The binder covers a patch of strands and adjoining loops on an RNA-binding S4 domain-containing protein, where nonpolar side chains lie among charged ones. All structures and binding effects described here are model predictions and should not be taken as experimental findings.

Target sequence: MTANEGSVRVDSWIWSVRLTKTRSQAATAVRGGHVKVNGERVKAAHALRVGDEVRLRHGGRERIVIVKRLIRKRVGAPVAVECYADHSPPPPPPVEVPVVARRERGAGRPTKRERRELDRLRGGR

Starting nanobody: DVQLQASGGGSVQAGGSLRLSCVASQNAFRTKFSGWYRQVPGSQRERVALIISGELHYAGSVEGRFTISRDNAKNSIYLQMNNLKPEDSAVYYCRAGYGRMYWGQGTQVTVSS

Folding the sequences together gives this model.
């Protein structure tokens, strides 16, 4: 049992896994009733646990995620997606936007530093 | 609505084994989340064993002794509990869902010294 599992505020976690661009946006979403944890509105300081369902309405999209890793620092996108299971509805189709360049999936792999930080936060030693 | 039915609890002596079952009325366990929690009176429900996107997550106090499994054909999850200790005594609840999360009614496990 992880007796020293730290408290991770829901607003901090939402920002840390990049579901919002800024921490202020995350806090505003929680206070505005746009975030539910396990189906209930919560305070911004609400402590998350692994297995909690976080539902967020932000940026014209609803995100529904299950917490896999509790992290306290914002990480890069490849690392962030490993911290939750995504149950979200598909995003709406993009409005016609010219494709400027073709990119392969996998661009932006976690750096060596980001990988070490994720491992530390998981307690995987 | 999905209904979860937990069963398999009972009284055993320390060192014994029990197998809990949770049957869903619909396809609740094909989701990315299911698992077992337990609660001692006066405390919050605590995580015991979860399946999150195919990853198994166990509380440290039960790792190596408990095994969660899933049978999608039977709409069921199970918790095999070996080498039970008195501190494992609690009401055990199953949980599952997609978009909407459901709880079972709980089954009592009592482990005597």
């Amino acid at each position: 049992m992880t007796a020293n599992e730290g408290s991770v505020r829901v607003d901090s976690w939402i920002w840390s896994v990049r579901l919002t661009k800024t921490r202020s946006q995350a806090a505003t979403a929680v206070r505005g009733g746009h975030v539910k944890v396990n189906g209930e509105r919560v305070k911004a300081a609400h402590a998350l646990r692994v297995g909690d369902e976080v539902r967020l309405r932000h940026g014209g999209r609803e995100r529904i995620v299950i917490v896999k890793r509790l992290i306290r620092k914002r990480v890069g996108a490849p690392v962030a997606v490993e911290c939750y299971a995504d149950h979200s509805p598909p995003p709406p189709p993009p409005v016609e936007v010219p494709v400027v360049a073709r990119r392969e999936r996998g661009a932006g792999r976690p750096t060596k530093r980001e990988r070490r930080e994720l491992d530390r936060l998981r307690g995987g030693r | 609505d999905v209904q979860l039915q937990a069963s398999g609890g009972g009284s055993v002596q320390a060192g014994g084994s029990l197998r809990l079952s949770c049957v869903a009325s619909q396809n609740a366990f094909r989701t990315k989340f299911s698992g077992w929690y337990r609660q001692v009176p006066g405390s919050q429900r605590e995580r015991v064993a979860l399946i999150i996107s195919g990853e198994l997550h166990y509380a440290g106090s039960v790792e190596g002794r408990f095994t969660i499994s899933r049978d999608n054909a039977k709409n069921s999850i199970y918790l095999q509990m070996n080498n039970l200790k008195p501190e494992d005594s609690a009401v055990y609840y199953c949980r599952a869902g997609y978009g909407r999360m459901y709880w079972g009614q709980g089954t009592q496990v009592t482990v005597s010294s």

Residues are numbered sequentially along each chain, without an antibody numbering scheme. Every change is made in the binder, and each variant is compared with the baseline, the best design up to that point.

## F33N/Y98H

With F33N/Y98H in place, predicted binding is far weaker than for the starting design, and no reliable pose emerges. In the baseline, F33 of CDR1 rests against target G51 and I66, while Y98 of CDR3 only grazes target H87. Polar asparagine plausibly suits that nonpolar spot poorly, but the two changes cannot be separated.

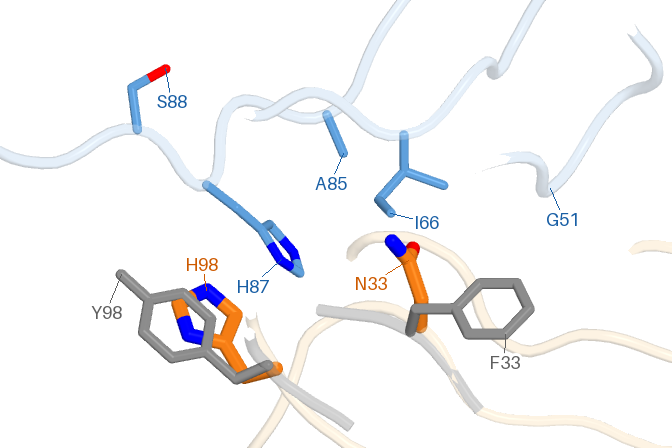
F33N/Y98H laid onto the earlier pose near target G51, I66 and H87, with old side chains gray, new ones orange and target residues blue. Here and below, any dashes link polar atoms that lie close in one sampled model; only those that persist from model to model count as bonds in the text.

## F33L

The F33L variant brings neither gain nor loss in predicted binding. Leucine keeps the contact with target I66 but not G51. Elsewhere, binder H57 replaces L50 against target V50, and binder R95 loses its hydrogen bond to target N38. A smaller hydrophobic side chain apparently suffices to cover I66.

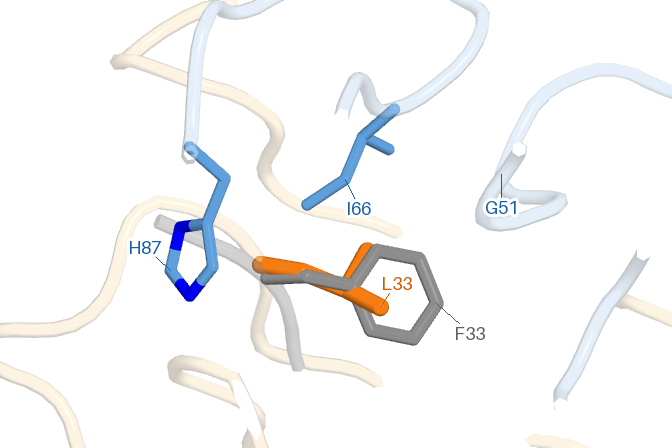
F33L beside target G51, I66 and H87.

## E55N

Given E55N, the variant is expected to fall far short of the baseline. E55 in CDR2 forms salt bridges with target K68 and R69, and with asparagine the complex cannot be placed confidently. A shorter, neutral side chain cannot balance this basic pair, which probably explains the loss.

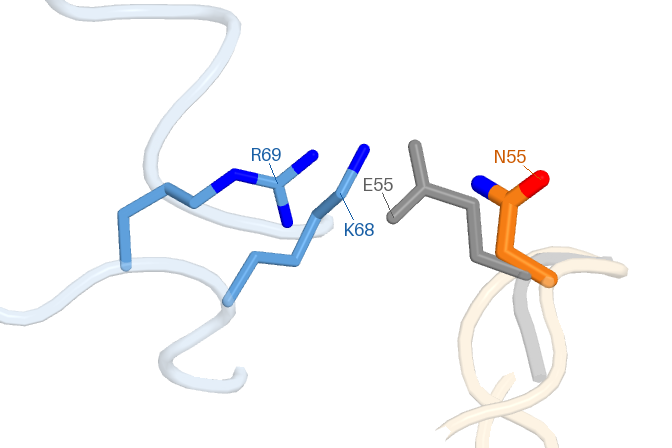
E55N laid onto the earlier pose, near target K68 and R69.

## L50W

With L50W in place, modelled binding is much weaker. L50 in CDR2 lies against target V50, whereas the tryptophan variant has no dependable pose. The large indole may be too bulky for the space that leucine occupies.

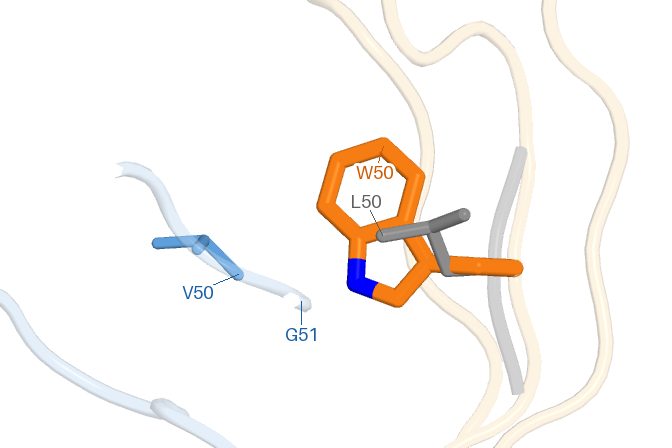
L50W laid onto the earlier pose, near target V50 and G51.

## A59V/Y98S

The A59V/Y98S variant is predicted to bind far worse and is dropped. A59 in CDR2 has no persistent target contact, and Y98 only brushes target H87, yet the docking becomes uncertain. These contacts do not explain the result. Both variants that replace Y98 fare badly, but each carries a second change.

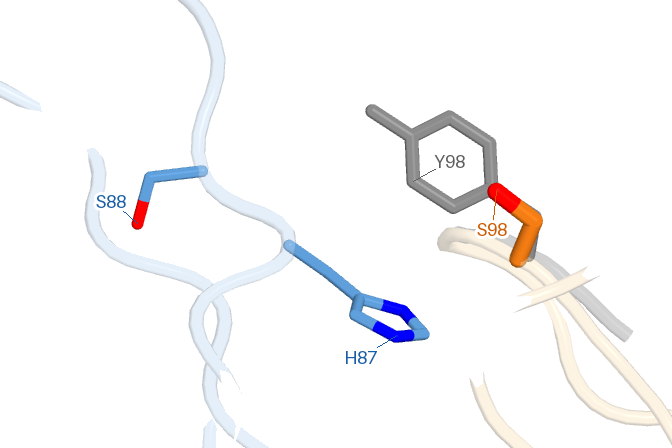
Y98S laid onto the earlier pose, near target H87 and S88.

## L50V

Given L50V, the variant is expected to bind far less well than the baseline, again without a reliable pose. Valine is shorter than leucine and may not reach target V50. Since tryptophan also fares badly, shape seems to matter here beyond hydrophobicity alone.

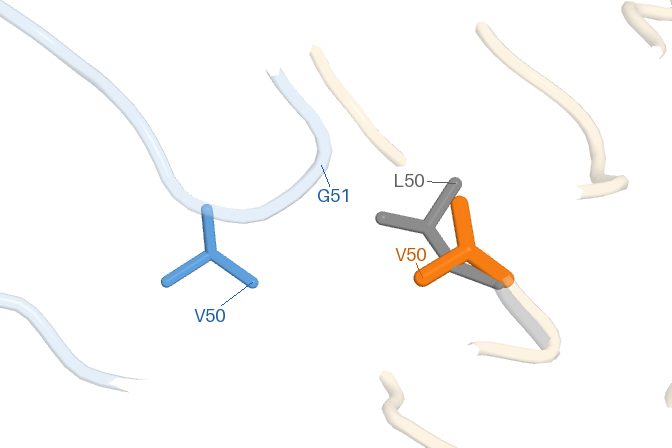
L50V laid onto the earlier pose, near target V50 and G51.

## H57K

With H57K in place, predicted binding is about the same. H57 in CDR2 only skims target V50 and K68, whereas lysine lies against V50 and hydrogen-bonds to the K68 backbone. The cost of bringing a positive charge near a basic patch may offset these contacts.

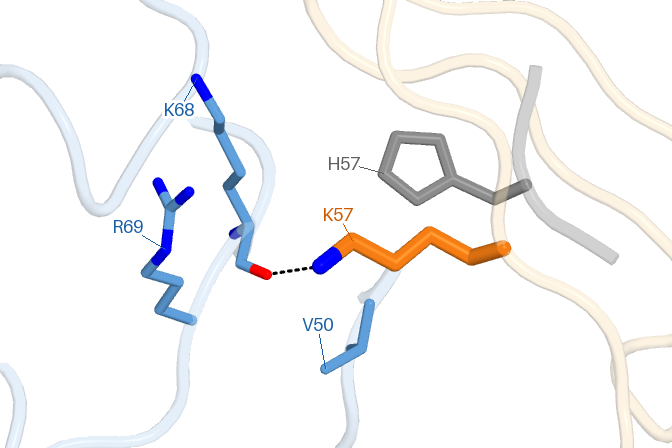
H57K beside target V50, K68 and R69.

## R95Q

The R95Q variant binds worse in the model and is set aside. R95 in CDR3 hydrogen-bonds to target N38 and the backbone of G51, and no trustworthy pose is found with glutamine. Arginine's reach or charge may help this baseline, although F33L gives up the N38 bond without evident cost.

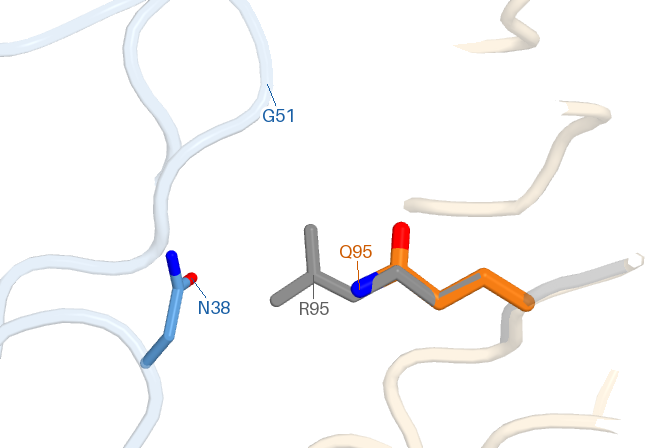
R95Q laid onto the earlier pose, near target N38 and G51.

## S53A

Given S53A, the variant is expected to equal the baseline. S53 in CDR2 barely reaches target A85, and alanine makes only glancing contact with A85 and K68. Binder H57 settles against target V50, while binder R95 loses its bond to N38. The serine hydroxyl appears dispensable.

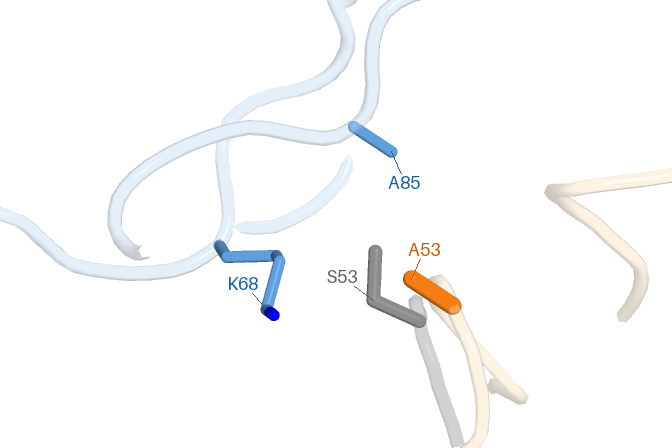
S53A near target K68 and A85, with the old binder laid onto the new pose.

## S53N/G97H

With S53N/G97H in place, predicted binding is far stronger, and this variant becomes the baseline. N53 remains peripheral, grazing target K68 and A85. In CDR3, G97 only brushes target H87, but histidine hydrogen-bonds to target E53 and H87 and packs against both, as well as I66. Binder K32 gains a backbone hydrogen bond to H87, while binder R95 loses its bonds to N38 and G51.

An imidazole ring offers both a flat surface and hydrogen-bonding nitrogens, which suits this mixed patch. The contacts point toward H97, but neither change is tested alone.

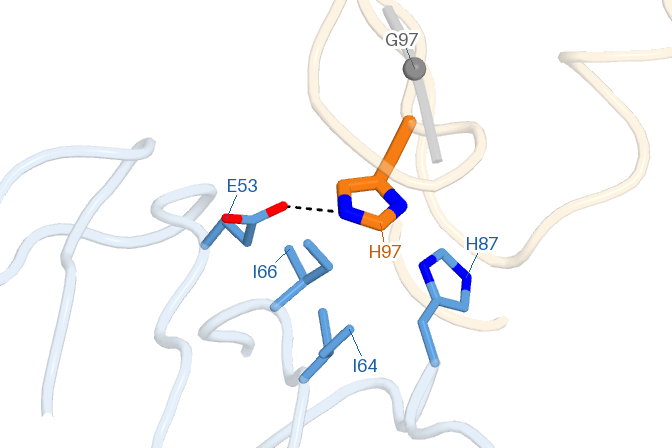
G97H among target E53, I64, I66 and H87.

## H57F

The H57F variant is predicted to bind better and is carried forward. In the current baseline H57 rests on target K68, whereas phenylalanine spans both K68 and V50. Framework R47 of the binder also gains a hydrogen bond to the backbone of target N4. An uncharged, nonpolar ring probably covers valine and the lysine's hydrocarbon stem better than histidine, without the charge that H57K introduces.

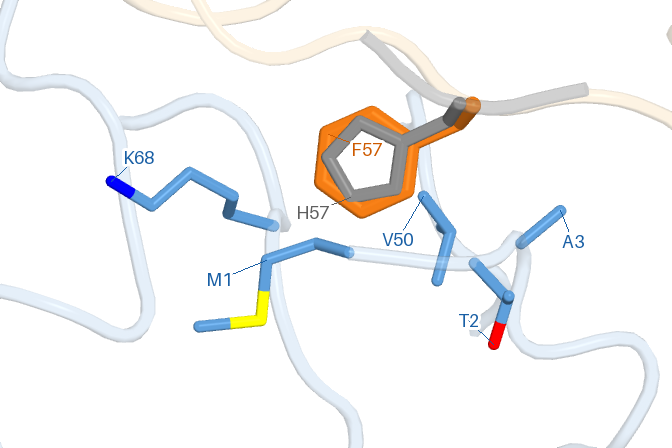
H57F beside target V50, K68 and the N-terminal residues M1, T2 and A3.

## L50F

Given L50F, the variant is expected to fall short of the baseline. Phenylalanine retains leucine's contact with target V50 and adds G51, but the backbone hydrogen bond from binder K32 to target H87 disappears. The ring may nudge the binder out of its best fit, consistent with a position sensitive to side-chain shape.

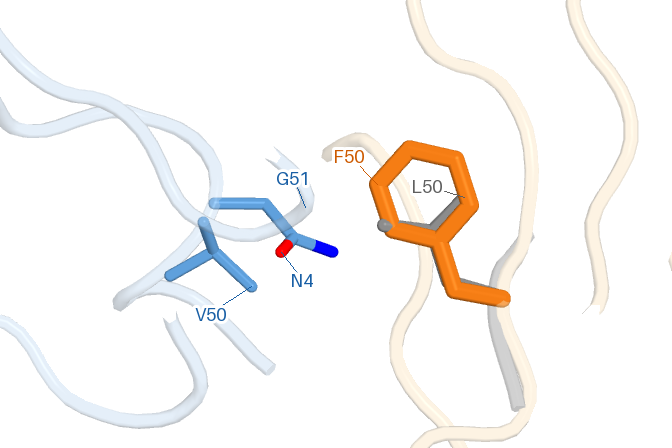
L50F beside target N4, V50 and G51.

## Y58L/R95I

With Y58L/R95I in place, modelled binding is far weaker. Y58 in CDR2 only grazes target A3, R95 by now only grazes N38 and G51, and neither replacement holds a steady contact. The pose shifts, costing the bond between binder K32 and target H87 and the packing of binder M101 on target E53. The original residues may support the binder's orientation, but the loss cannot be assigned to either change.

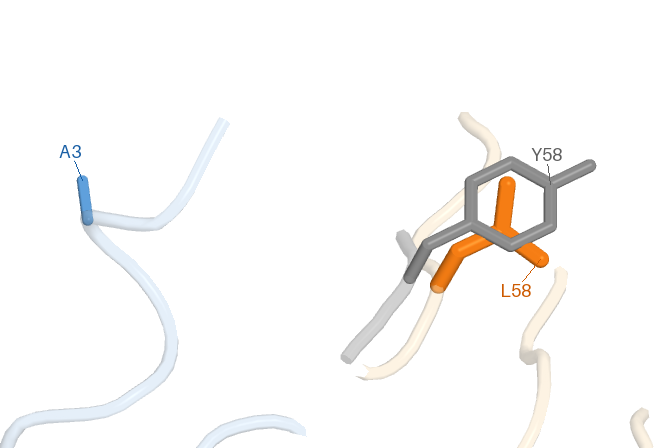
Y58L near target A3.

## N53R

The N53R variant is predicted to bind worse and is not kept. Where asparagine lightly touches target K68 and A85, arginine forms a salt bridge with E82, hydrogen-bonds to the V81 and Y84 backbones and packs on A85. It also lies close to the positively charged K68. Contacts at the target's N-terminus rearrange, with binder R47 and L50 meeting M1, Y58 bonding to T2 through the backbones, and R47 releasing N4. Repulsion from K68 or this rearrangement may outweigh the added bonds.

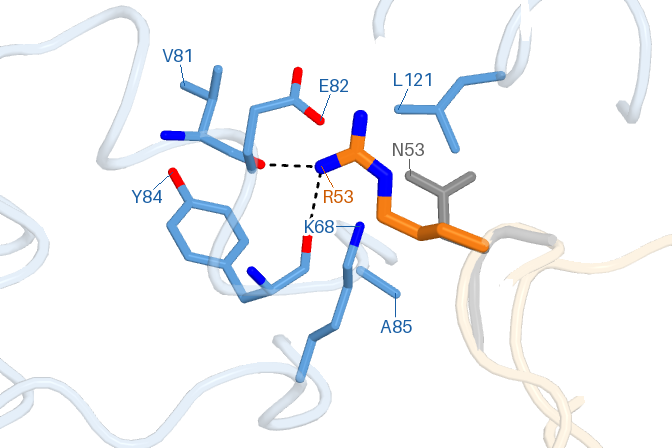
N53R near target K68, V81, E82, Y84 and A85, with the old binder laid onto the new pose.

## K32Y

Given K32Y, the variant is expected to bind far more weakly, and its pose is uncertain. K32 in CDR1 lies along target A85 and H87, hydrogen-bonds to the D86 backbone and bonds to H87 through its own backbone. A rigid, bulky ring probably cannot follow the path of the slender lysine.

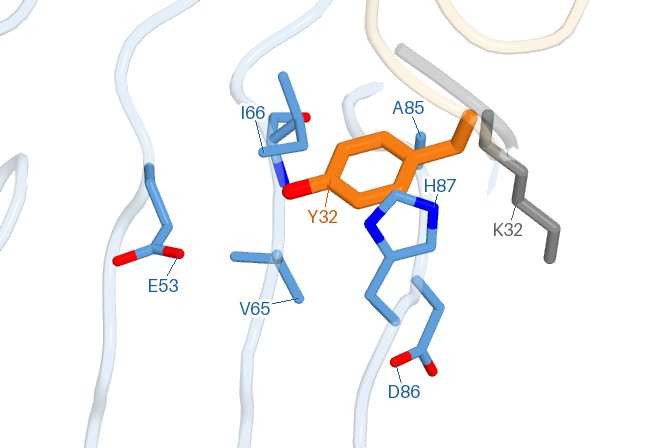
K32Y laid onto the earlier pose, near target A85, D86 and H87.

## A59F

With A59F in place, predicted binding is stronger, and the change is kept. Alanine makes no lasting target contact, but phenylalanine reaches target V50. Binder L50 gives up its contact with V50, and binder R47 loses its bond to N4. Together with F57, the new ring probably shields the valine more fully. The earlier A59V, paired with Y98S, says little about this position alone.

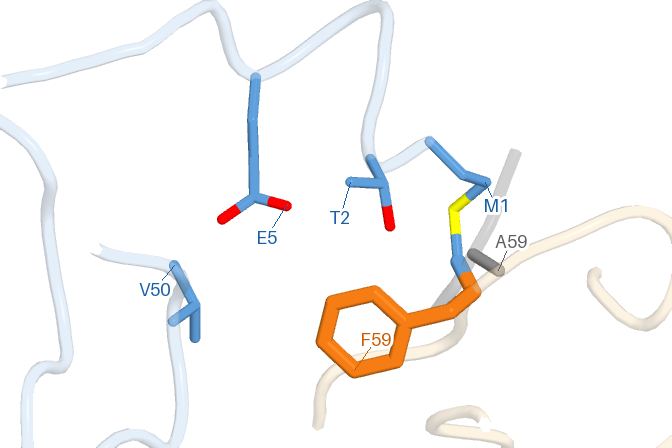
A59F beside target M1, T2, E5 and V50.

## The resulting design and its target

The best design carries S53N/H57F/A59F/G97H. It has a confidently modelled interface and is predicted to bind far better than the starting nanobody.

Final sequence: DVQLQASGGGSVQAGGSLRLSCVASQNAFRTKFSGWYRQVPGSQRERVALIINGELFYFGSVEGRFTISRDNAKNSIYLQMNNLKPEDSAVYYCRAHYGRMYWGQGTQVTVSS

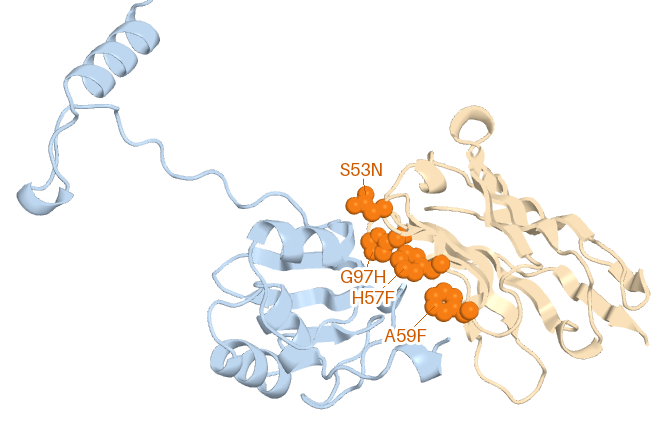
The whole final complex, with the target pale blue, the binder pale orange and side chains that differ from the start shown as orange spheres.

The predictions favor hydrophobic cover for target V50 and I66, supplied by phenylalanines at binder positions 57 and 59 and by phenylalanine or, in the starting design, leucine at 33. They favor an acid at 55 facing target K68 and R69, with binder I52 and F57 also lying against K68. Around target H87, the preferred arrangement has a slender lysine at 32 and a histidine at 97, introduced together with N53, that also reaches target E53 and I66. At the edges, the binder's G99 backbone bonds to target R55, and binder R47 pairs with target E5 and bonds to the V50 backbone despite lying near R49.

The predictions argue against neutralizing E55, putting tyrosine at 32 or replacing L50 with valine or a large aromatic residue. Added positive charge near target K68 brings no gain at 57 and a loss at 53, despite extra contacts. Binder Y58, R95 and Y98 are best retained on present evidence, although only R95 is changed on its own.